# Mutating a minibinder against an ArsR family regulator

The target is a DNA-binding transcriptional regulator of the ArsR family, from Gammaproteobacteria.

Target sequence: MKRQTAINAFAALAHDVRLGIFQRLVEAGPAGMAAGRIADKLAISPSSLTFHIAHLERAGLVHSRREGRSIIYSADFGAMGSLVDFLTDKCCGGQPEVCRDLGRKQHKAS

Starting binder sequence: SPERRLRLSEFLLPITDFGTRRLEEEEEEDPDDPDLRAILRSLRTIRDAAGDEYEEVRREIERERQ

This is the structural model for those sequences.
């Protein structure tokens, strides 16, 4: 995961409403949840939901699709896995010294 | 349900805490990295929100059992 992508994703989750939205979509699984149902479960207005979930979608944490007249949101489980990998330093195939060396490459050659 | 909310918090808190500690070590080595500082600020906010929810749900469950 690129550094800028991680910054944007963590910033999107760093809000009690947006964290609540994301958690509910993770619980719903790949099938996701209709926008109206999300707003109902969180007891927030449709406009508040639209504002916050757009932030999650721009960060790549949530996707939408149409099913008839409804918009269904679902968590991006690949993005969730990438965030967990970032926090546990597994972005280099579970070899932390590779990621650490990339961050310190020029200091050793001198 | 409060049990489900508790379980989700029990999953999130250790991962967030581990990641925060590792990135704090990296910040000590490069304290002028604004990207790392931004990530750490976000992680601390996430940890606080998840921790507050965990404590509230745990208290709810304990009260219902008395």
């Amino acid at each position: 995961m690129k550094r800028q992508t991680a910054i944007n994703a963590f910033a999107a989750l760093a809000h009690d409403v947006r964290l609540g939205i994301f958690q509910r979509l993770v619980e719903a699984g790949p099938a996701g949840m209709a926008a109206g149902r999300i707003a109902d479960k969180l007891a927030i207005s449709p406009s508040s939901l639209t504002f916050h979930i757009a932030h999650l979608e721009r960060a790549g944490l949530v996707h939408s699709r149409r099913e008839g007249r409804s918009i269904i949101y679902s968590a991006d489980f690949g993005a969730m896995g990438s965030l967990v990998d970032f926090l546990t330093d597994k972005c280099c195939g579970g070899q932390p010294e590779v990621c650490r060396d990339l961050g310190r490459k020029q200091h050793k050659a001198s | 349900s409060p049990e489900r909310r508790l379980r989700l918090s029990e999953f999130l808190l250790p991962i967030t805490d581990f990641g925060t500690r590792r990135l704090e070590e990296e910040e000590e080595e490069d304290p002028d990295d604004p990207d790392l500082r931004a990530i750490l600020r976000s992680l601390r906010t996430i940890r606080d929100a998840a921790g507050d929810e965990y404590e509230e749900v745990r208290r709810e469950i304990e009260r219902e059992r008395q």

Every structure here is a prediction, and each mutation's effect on binding is inferred from computation rather than measured.

## Tyr18, Met29 and Gly33

The first candidate gives the binder tyrosine in place of Phe18, methionine in place of Glu29 and glycine in place of Asp33. Computed binding goes down sharply, and no reliable complex emerges. In the parent sequence, Phe18 rests against the target's Thr88, loop residue Asp33 forms a salt bridge with the target's Arg3, and Glu29 has no lasting partner. Losing the bridge or adding a hydroxyl to the ring could each be costly.

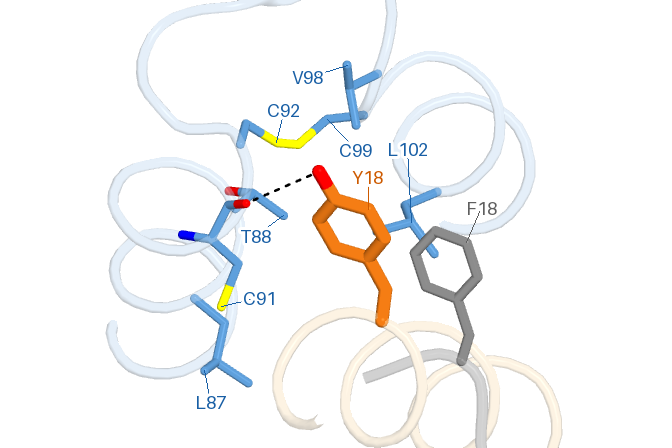
Tyrosine in place of Phe18 near the target's Leu87, Thr88, Cys91 and Leu102, with the old side chain gray, the new one orange and target residues blue. In every panel, a dashed line is a polar contact in that particular model; the text goes by what most predictions agree on, which may be fewer bonds.

## Lys22 and Asn46

With lysine in place of Arg22 and asparagine in place of Ile46, computed binding falls steeply. The complex cannot be placed with confidence. The parent's Arg22 pairs with the target's Asp89, while Ile46, on the second helix, lies against the target's Phe10, Leu13 and Ala14. Lysine keeps the charge, but asparagine brings a polar amide to a hydrophobic patch, which may be the harsher change.

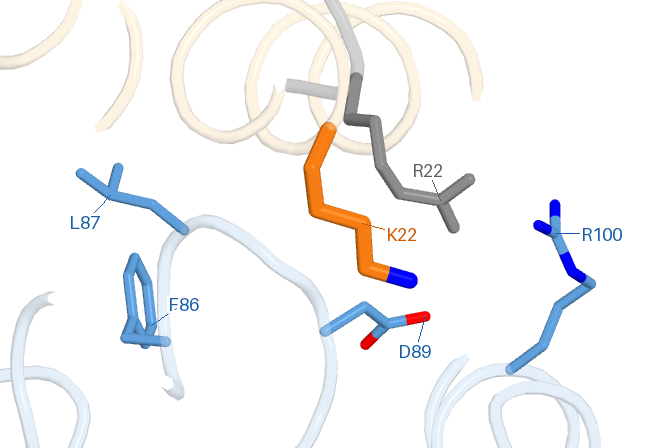
Lysine in place of Arg22, overlaid on the parent's pose beside the target's Phe86, Leu87 and Asp89.

## Ala12 and Val49

Alanine in place of Leu12 and valine in place of Ala49 send computed binding far down, leaving no trustworthy pose. The parent's Leu12 only grazes the target's Gln23, and Ala49 just reaches the target's Leu19. Such light contacts do not explain the loss.

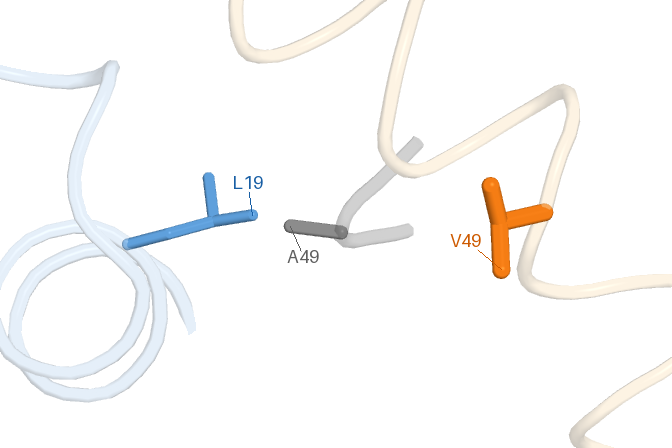
Valine in place of Ala49, overlaid on the parent's pose near the target's Leu19.

## Val8, His9 and Ile49

This candidate has valine in place of Leu8, histidine in place of Ser9 and isoleucine in place of Ala49. Computed binding goes up, and it becomes the parent sequence. Where alanine skimmed the target's Leu19, Ile49 settles against His15, Asp16 and Leu19. Val8 keeps the target's Glu27 but lets go of Gln23, which His9 now brushes. Extra buried surface at position 49 is a plausible source of the gain, though the mutations are not tested separately.

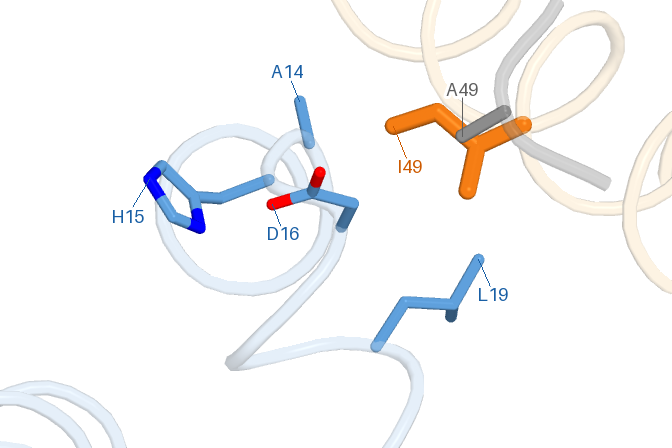
Isoleucine in place of Ala49 beside the target's Ala14, His15, Asp16 and Leu19.

## Gln4, Glu43 and Val50

Given glutamine in place of Arg4, glutamate in place of Leu43 and valine in place of Ala50, the binder shows a large drop in computed binding. Its position becomes uncertain. Arg4 had met the target's Glu27, and Ala50 had lightly touched the target's Leu19 and Gln23. Leu43 is the likeliest trouble spot: it sits against the target's Phe10 and Leu87, where a carboxylate would lose water without gaining a partner.

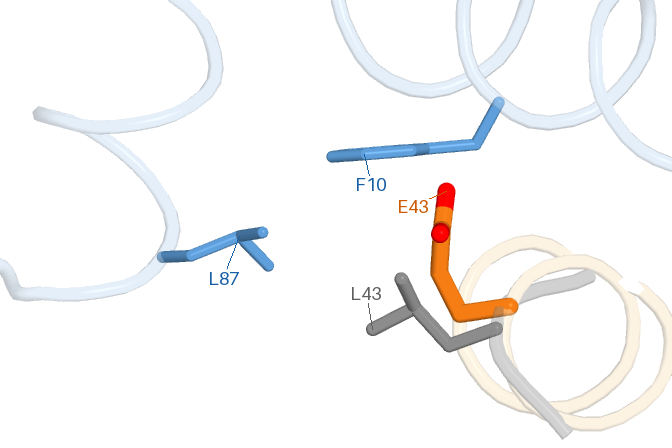
Glutamate in place of Leu43, overlaid on the parent's pose beside the target's Phe10 and Leu87.

## Gln5 and Gly14

Glutamine in place of Arg5, together with glycine in place of Pro14, raises computed binding. Both are carried forward. The binder's Arg5 lay close to the target's Arg24, so neutral Gln5, which leans on the target's Glu27, probably relieves a repulsion. Position 14 has no steady contact either way, but removing a proline may let the first helix settle differently. Along that helix, His9 and Leu12 now press against the target's Gln23, and Phe11 reaches the target's Val84.

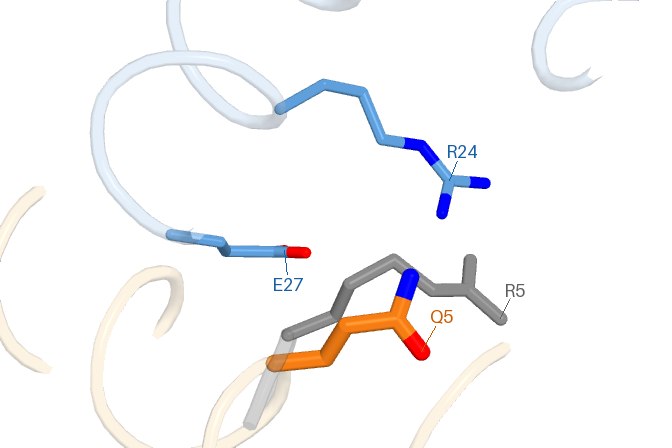
Glutamine in place of Arg5 near the target's Arg24 and Glu27.

## Phe23, Leu39 and Ala62

Next come phenylalanine in place of Leu23, leucine in place of Ile39 and alanine in place of Glu62. Computed binding holds about level, so the parent sequence stays. Phe23 covers the target's Phe86 and Leu87, where leucine only grazed Phe86. Leu39 keeps the target's Phe10 and Phe86 but loses Ile7, and position 62 remains out of contact. A gain and a loss may cancel, or both may be minor.

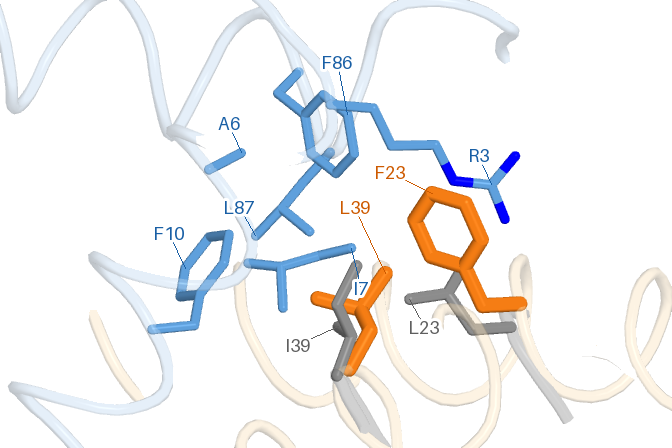
Leucine in place of Ile39 and phenylalanine in place of Leu23, with the target's Ile7, Phe10, Phe86 and Leu87.

## Arg5, His12 and Met46

Computed binding plunges with arginine in place of Gln5, histidine in place of Leu12 and methionine in place of Ile46. No dependable pose remains. Arg5 could revive the repulsion, although earlier parents docked with it. His12 changes the side chain facing the target's Gln23, and flexible Met46 may fit poorly where branched isoleucine meets the target's Phe10, Leu13, Ala14 and Leu19.

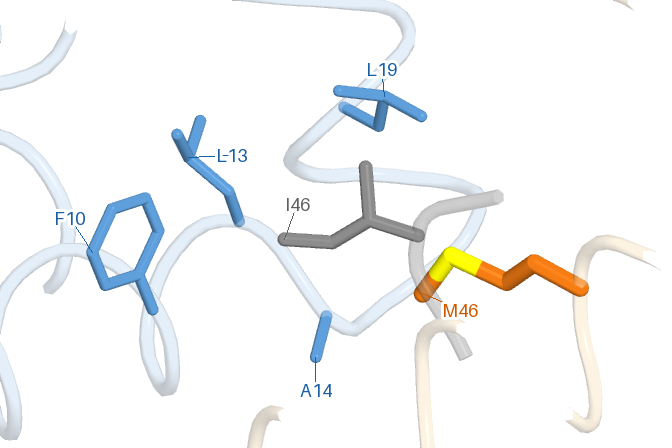
Methionine in place of Ile46, overlaid on the parent's pose among the target's Phe10, Leu13, Ala14 and Leu19.

## Lys22 and Leu39

When the binder takes lysine in place of Arg22 and leucine in place of Ile39, computed binding goes down. Leu39 retains isoleucine's partners, the target's Ile7, Phe10 and Phe86, and was tolerated earlier, so suspicion falls on Lys22. Arginine hydrogen-bonds to the target's backbone at Phe86 and Leu87 and forms a salt bridge with Asp89. Lysine gives up these bonds and lies against the target's Cys91. Positive charge alone appears insufficient.

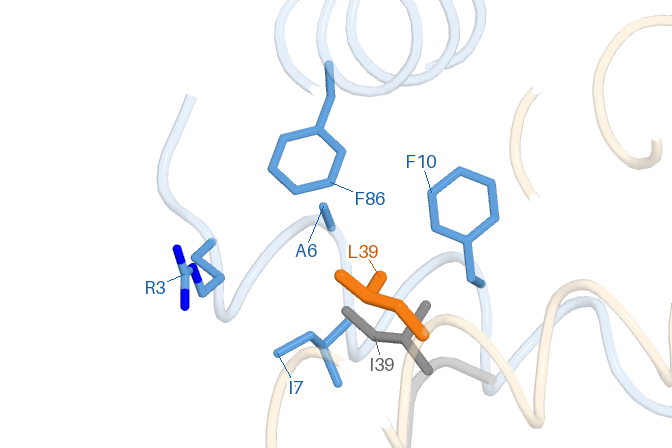
Leucine in place of Ile39 near the target's Ile7, Phe10 and Phe86.

## Tyr22, Met35 and Trp46

Tyrosine in place of Arg22, methionine in place of Asp35 and tryptophan in place of Ile46 bring computed binding down heavily. The prediction offers no credible complex. Tyrosine cannot reproduce arginine's salt bridge with the target's Asp89, and tryptophan may be too bulky for the patch around the target's Phe10 and Leu13. Met35 also alters a contact with the target's Ile7, so no single cause stands out.

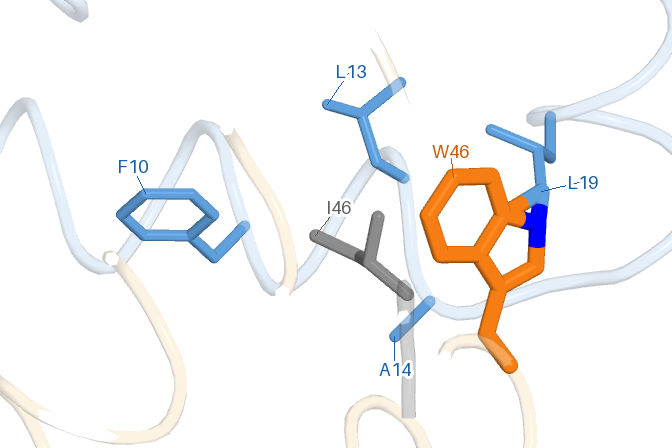
Tryptophan in place of Ile46 with the target's Phe10, Leu13, Ala14 and Leu19.

## Asn12, Leu42 and Leu46

The mutations here are asparagine in place of Leu12, leucine in place of Ser42 and leucine in place of Ile46. Computed binding drops a long way, and the docking is unresolved. Asn12 offers less nonpolar surface to the target's Gln23. The parent's Ser42 and Ile46, one helical turn apart, both touch the target's Phe10. Enlarging one while moving the other's branch point could spoil a close fit.

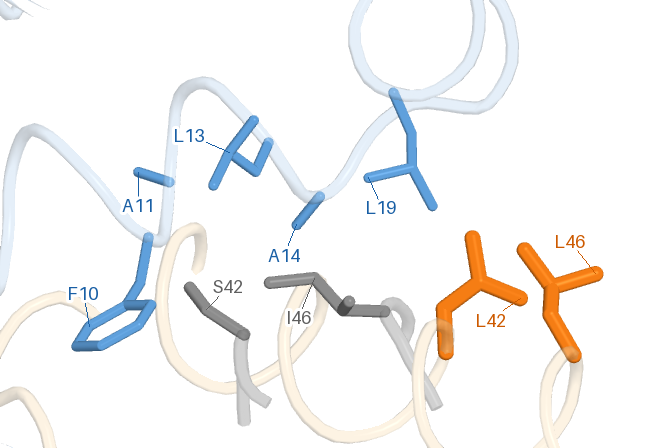
Leucine in place of both Ile46 and Ser42, overlaid on the parent's pose near the target's Phe10, Ala11, Leu13 and Ala14.

## Lys18, Leu22 and Glu33

A candidate with lysine in place of Phe18, leucine in place of Arg22 and glutamate in place of Asp33 loses much of its computed binding. Glu33 preserves the salt bridge to the target's Arg3, but the binder shifts. Lys18 trades the target's Thr88 for Leu102, and Leu22 touches the target's Cys91 with none of arginine's polar bonds. The binder's Phe11 and Ile15 leave the target's Val84, and Ile15 also leaves Leu87. A new salt bridge from the binder's Glu26 to the target's Lys90 apparently cannot compensate.

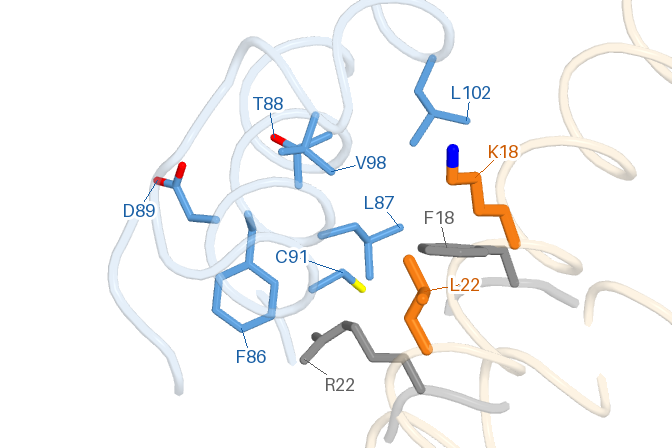
Leucine in place of Arg22 and lysine in place of Phe18, with the target's Thr88, Asp89, Cys91 and Leu102.

## Met12 and Lys22

Pairing methionine in place of Leu12 with lysine in place of Arg22 lowers computed binding. Met12 keeps the contact with the target's Gln23. Lys22 again lacks arginine's backbone hydrogen bonds and salt bridge, resting on the target's Lys90 and Cys91. The binder gains contacts elsewhere, including a salt bridge from Asp35 to the target's Arg3, but these seem worth less than the lost bonds.

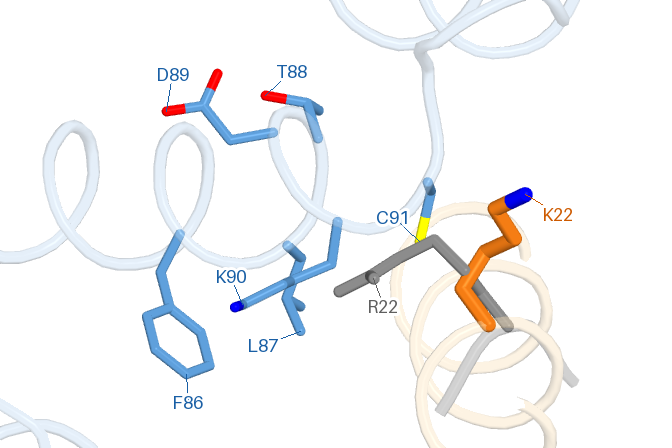
Lysine in place of Arg22 beside the target's Phe86, Leu87, Asp89, Lys90 and Cys91.

## Val4, Asn9 and Arg49

With valine in place of Arg4, asparagine in place of His9 and arginine in place of Ile49, computed binding declines. Val4 touches the target's Glu27 but loses arginine's hydrogen bond to that residue's backbone. Asn9 keeps a hydrogen bond to the target's Gln23, with less packing than histidine. Arg49 leaves the target's His15, stays against Leu19 and forms a salt bridge with Asp16, while the binder's Glu53 pairs with the target's Arg24. Exposed salt bridges often contribute little because water competes for the charges, which may apply here.

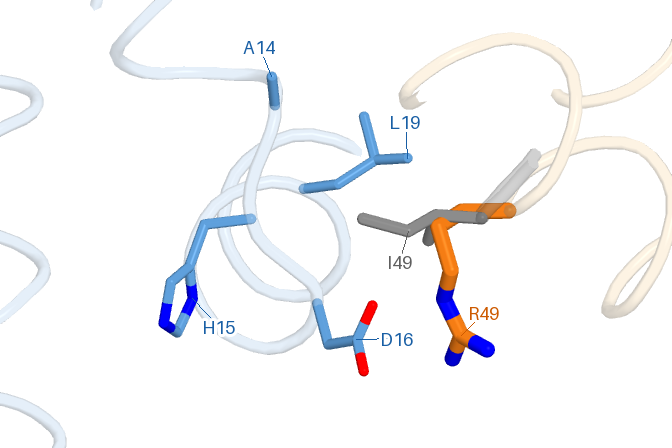
Arginine in place of Ile49 near the target's His15, Asp16 and Leu19.

## Pro12, Met23 and Met26

Proline in place of Leu12, methionine in place of Leu23 and methionine in place of Glu26 cause a steep fall in computed binding. Both methionines reach the target's Lys90, and Met23 also meets Phe86 and Leu87. However, the binder moves, and Pro12 scarcely reaches the target's Gln23. The binder's His9, Phe11 and Arg22 lose their packing against the target's Gln23, Val84 and Asp89, respectively. Proline cannot donate a backbone hydrogen bond, so a distorted first helix is a reasonable explanation.

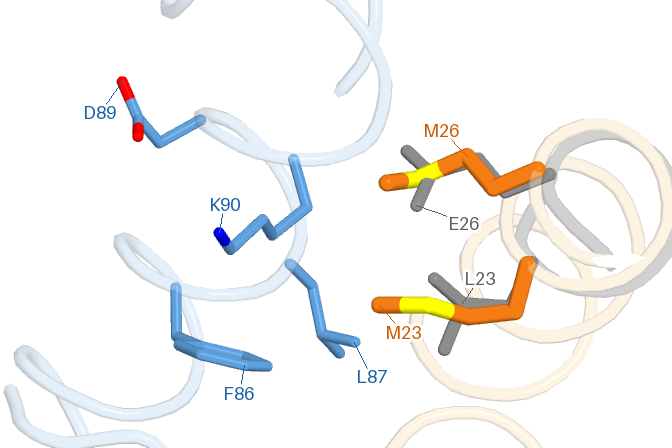
Methionine in place of both Leu23 and Glu26, with the target's Phe86, Leu87, Asp89 and Lys90.

## Met26, Ser35 and Glu43

This time the binder has methionine in place of Glu26, serine in place of Asp35 and glutamate in place of Leu43. Computed binding goes far down, with no convincing pose. The parent's Glu26 has no regular partner, and Asp35 touches the target's Ile7. Glu43 has now accompanied a lost pose in two otherwise different candidates, supporting the idea that the target's Phe10 and Leu87 need a nonpolar neighbor.

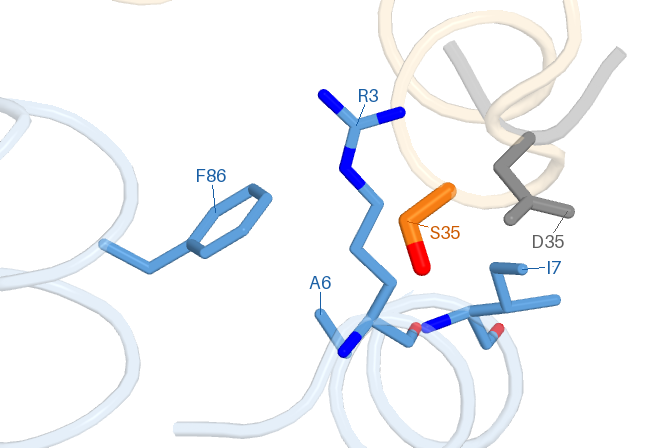
Serine in place of Asp35, overlaid on the parent's pose near the target's Arg3, Ala6 and Ile7.

## Ala8 and His22

Alanine in place of Val8 and histidine in place of Arg22 take computed binding down. Ala8 no longer reaches the target's Glu27. His22 hydrogen-bonds to the target's backbone at Lys90 instead of Phe86 and Leu87, and the salt bridge to Asp89 disappears. The binder's Phe11 and Ile15 also part from the target's Val84, and Phe11 from Met80, suggesting that the first helix sits less snugly.

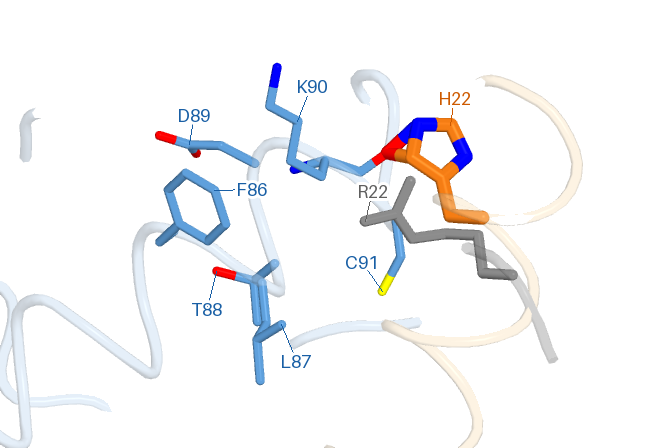
Histidine in place of Arg22 beside the target's Phe86, Leu87, Asp89, Lys90 and Cys91.

## Trp35 and Met42

Computed binding sinks sharply with tryptophan in place of Asp35 and methionine in place of Ser42. The binder's placement is left in doubt. The parent's small side chains lie against the target's Ile7 and Phe10, respectively. Larger ones might hold the second helix away from the target, which would also fit the earlier result with Leu42.

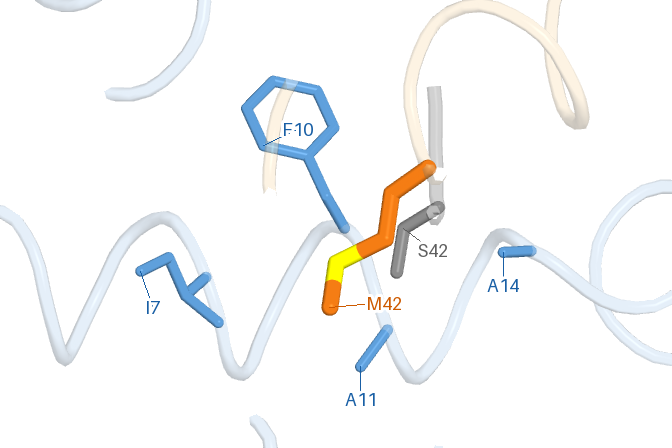
Methionine in place of Ser42 near the target's Ile7, Phe10, Ala11 and Ala14.

## Met12, Gly32 and Gln34

Combining methionine in place of Leu12, glycine in place of Asp32 and glutamine in place of Pro34 lifts computed binding, and all three are kept. Met12 holds the target's Gln23 and extends to Phe22, while the binder's Ile15 gains the target's Leu102. Positions 32 and 34 make no steady contact before or after, though they could affect the turn between the helices. Met12's place in this candidate suggests that its earlier setback came from the accompanying Lys22.

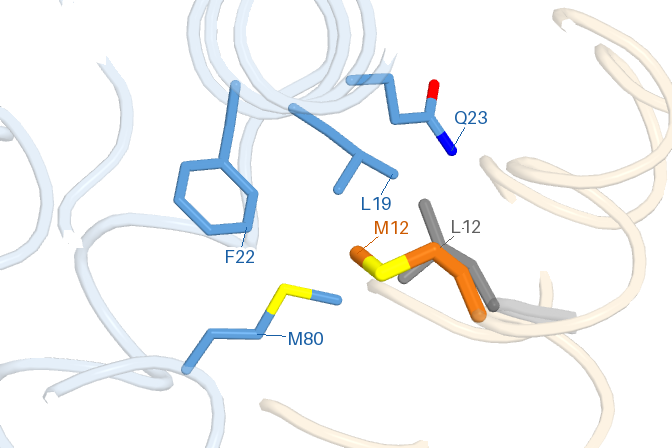
Methionine in place of Leu12 with the target's Leu19, Phe22, Gln23 and Met80.

## The resulting design

That candidate is the best overall, with a confidently predicted interface and computed binding far above the start. It carries Gln5, Val8, His9, Met12, Gly14, Gly32, Gln34 and Ile49.

Final binder sequence: SPERQLRVHEFMLGITDFGTRRLEEEEEEDPGDQDLRAILRSLRTIRDIAGDEYEEVRREIERERQ

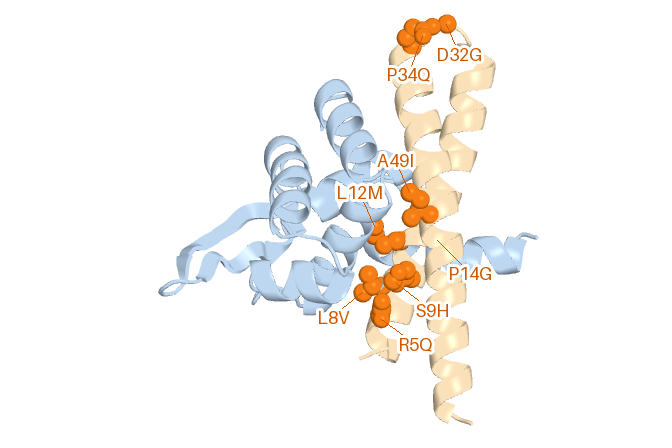
The final complex, with the target pale blue, the binder pale orange and side chains that differ from the start as orange spheres.

## What the target wants from a binder

Because mutations come in groups, these preferences are inferences. On the binder's second helix, the predictions favor branched hydrophobic side chains: Ile39, Leu43 and Ile46 around the target's Phe10, and Ile49 against the target's His15, Asp16 and Leu19. Leucine seems acceptable at 39, but every candidate that replaces Ile46 loses its pose. Serine suits position 42, and the binder's Asp33 supplies an acid for the target's Arg3.

On the first helix, the predictions favor Phe11, Ile15 and Phe18 over the surface formed by the target's Met80, Val84, Leu87, Thr88 and Leu102. They favor a long nonpolar residue at 12, histidine at 9 to hydrogen-bond with the target's Gln23, and Arg4 and Val8 beside the target's Glu27. Position 22 appears to need arginine, which bonds to the target's backbone at Phe86 and Leu87 and lies against Asp89. Computed binding goes down in every candidate that replaces it.

The predictions argue against a positive charge at binder position 5, a small, polar or proline residue at 12, bulk at 42 and an acid at 43. They also discourage trading close packing or backbone hydrogen bonds for new salt bridges.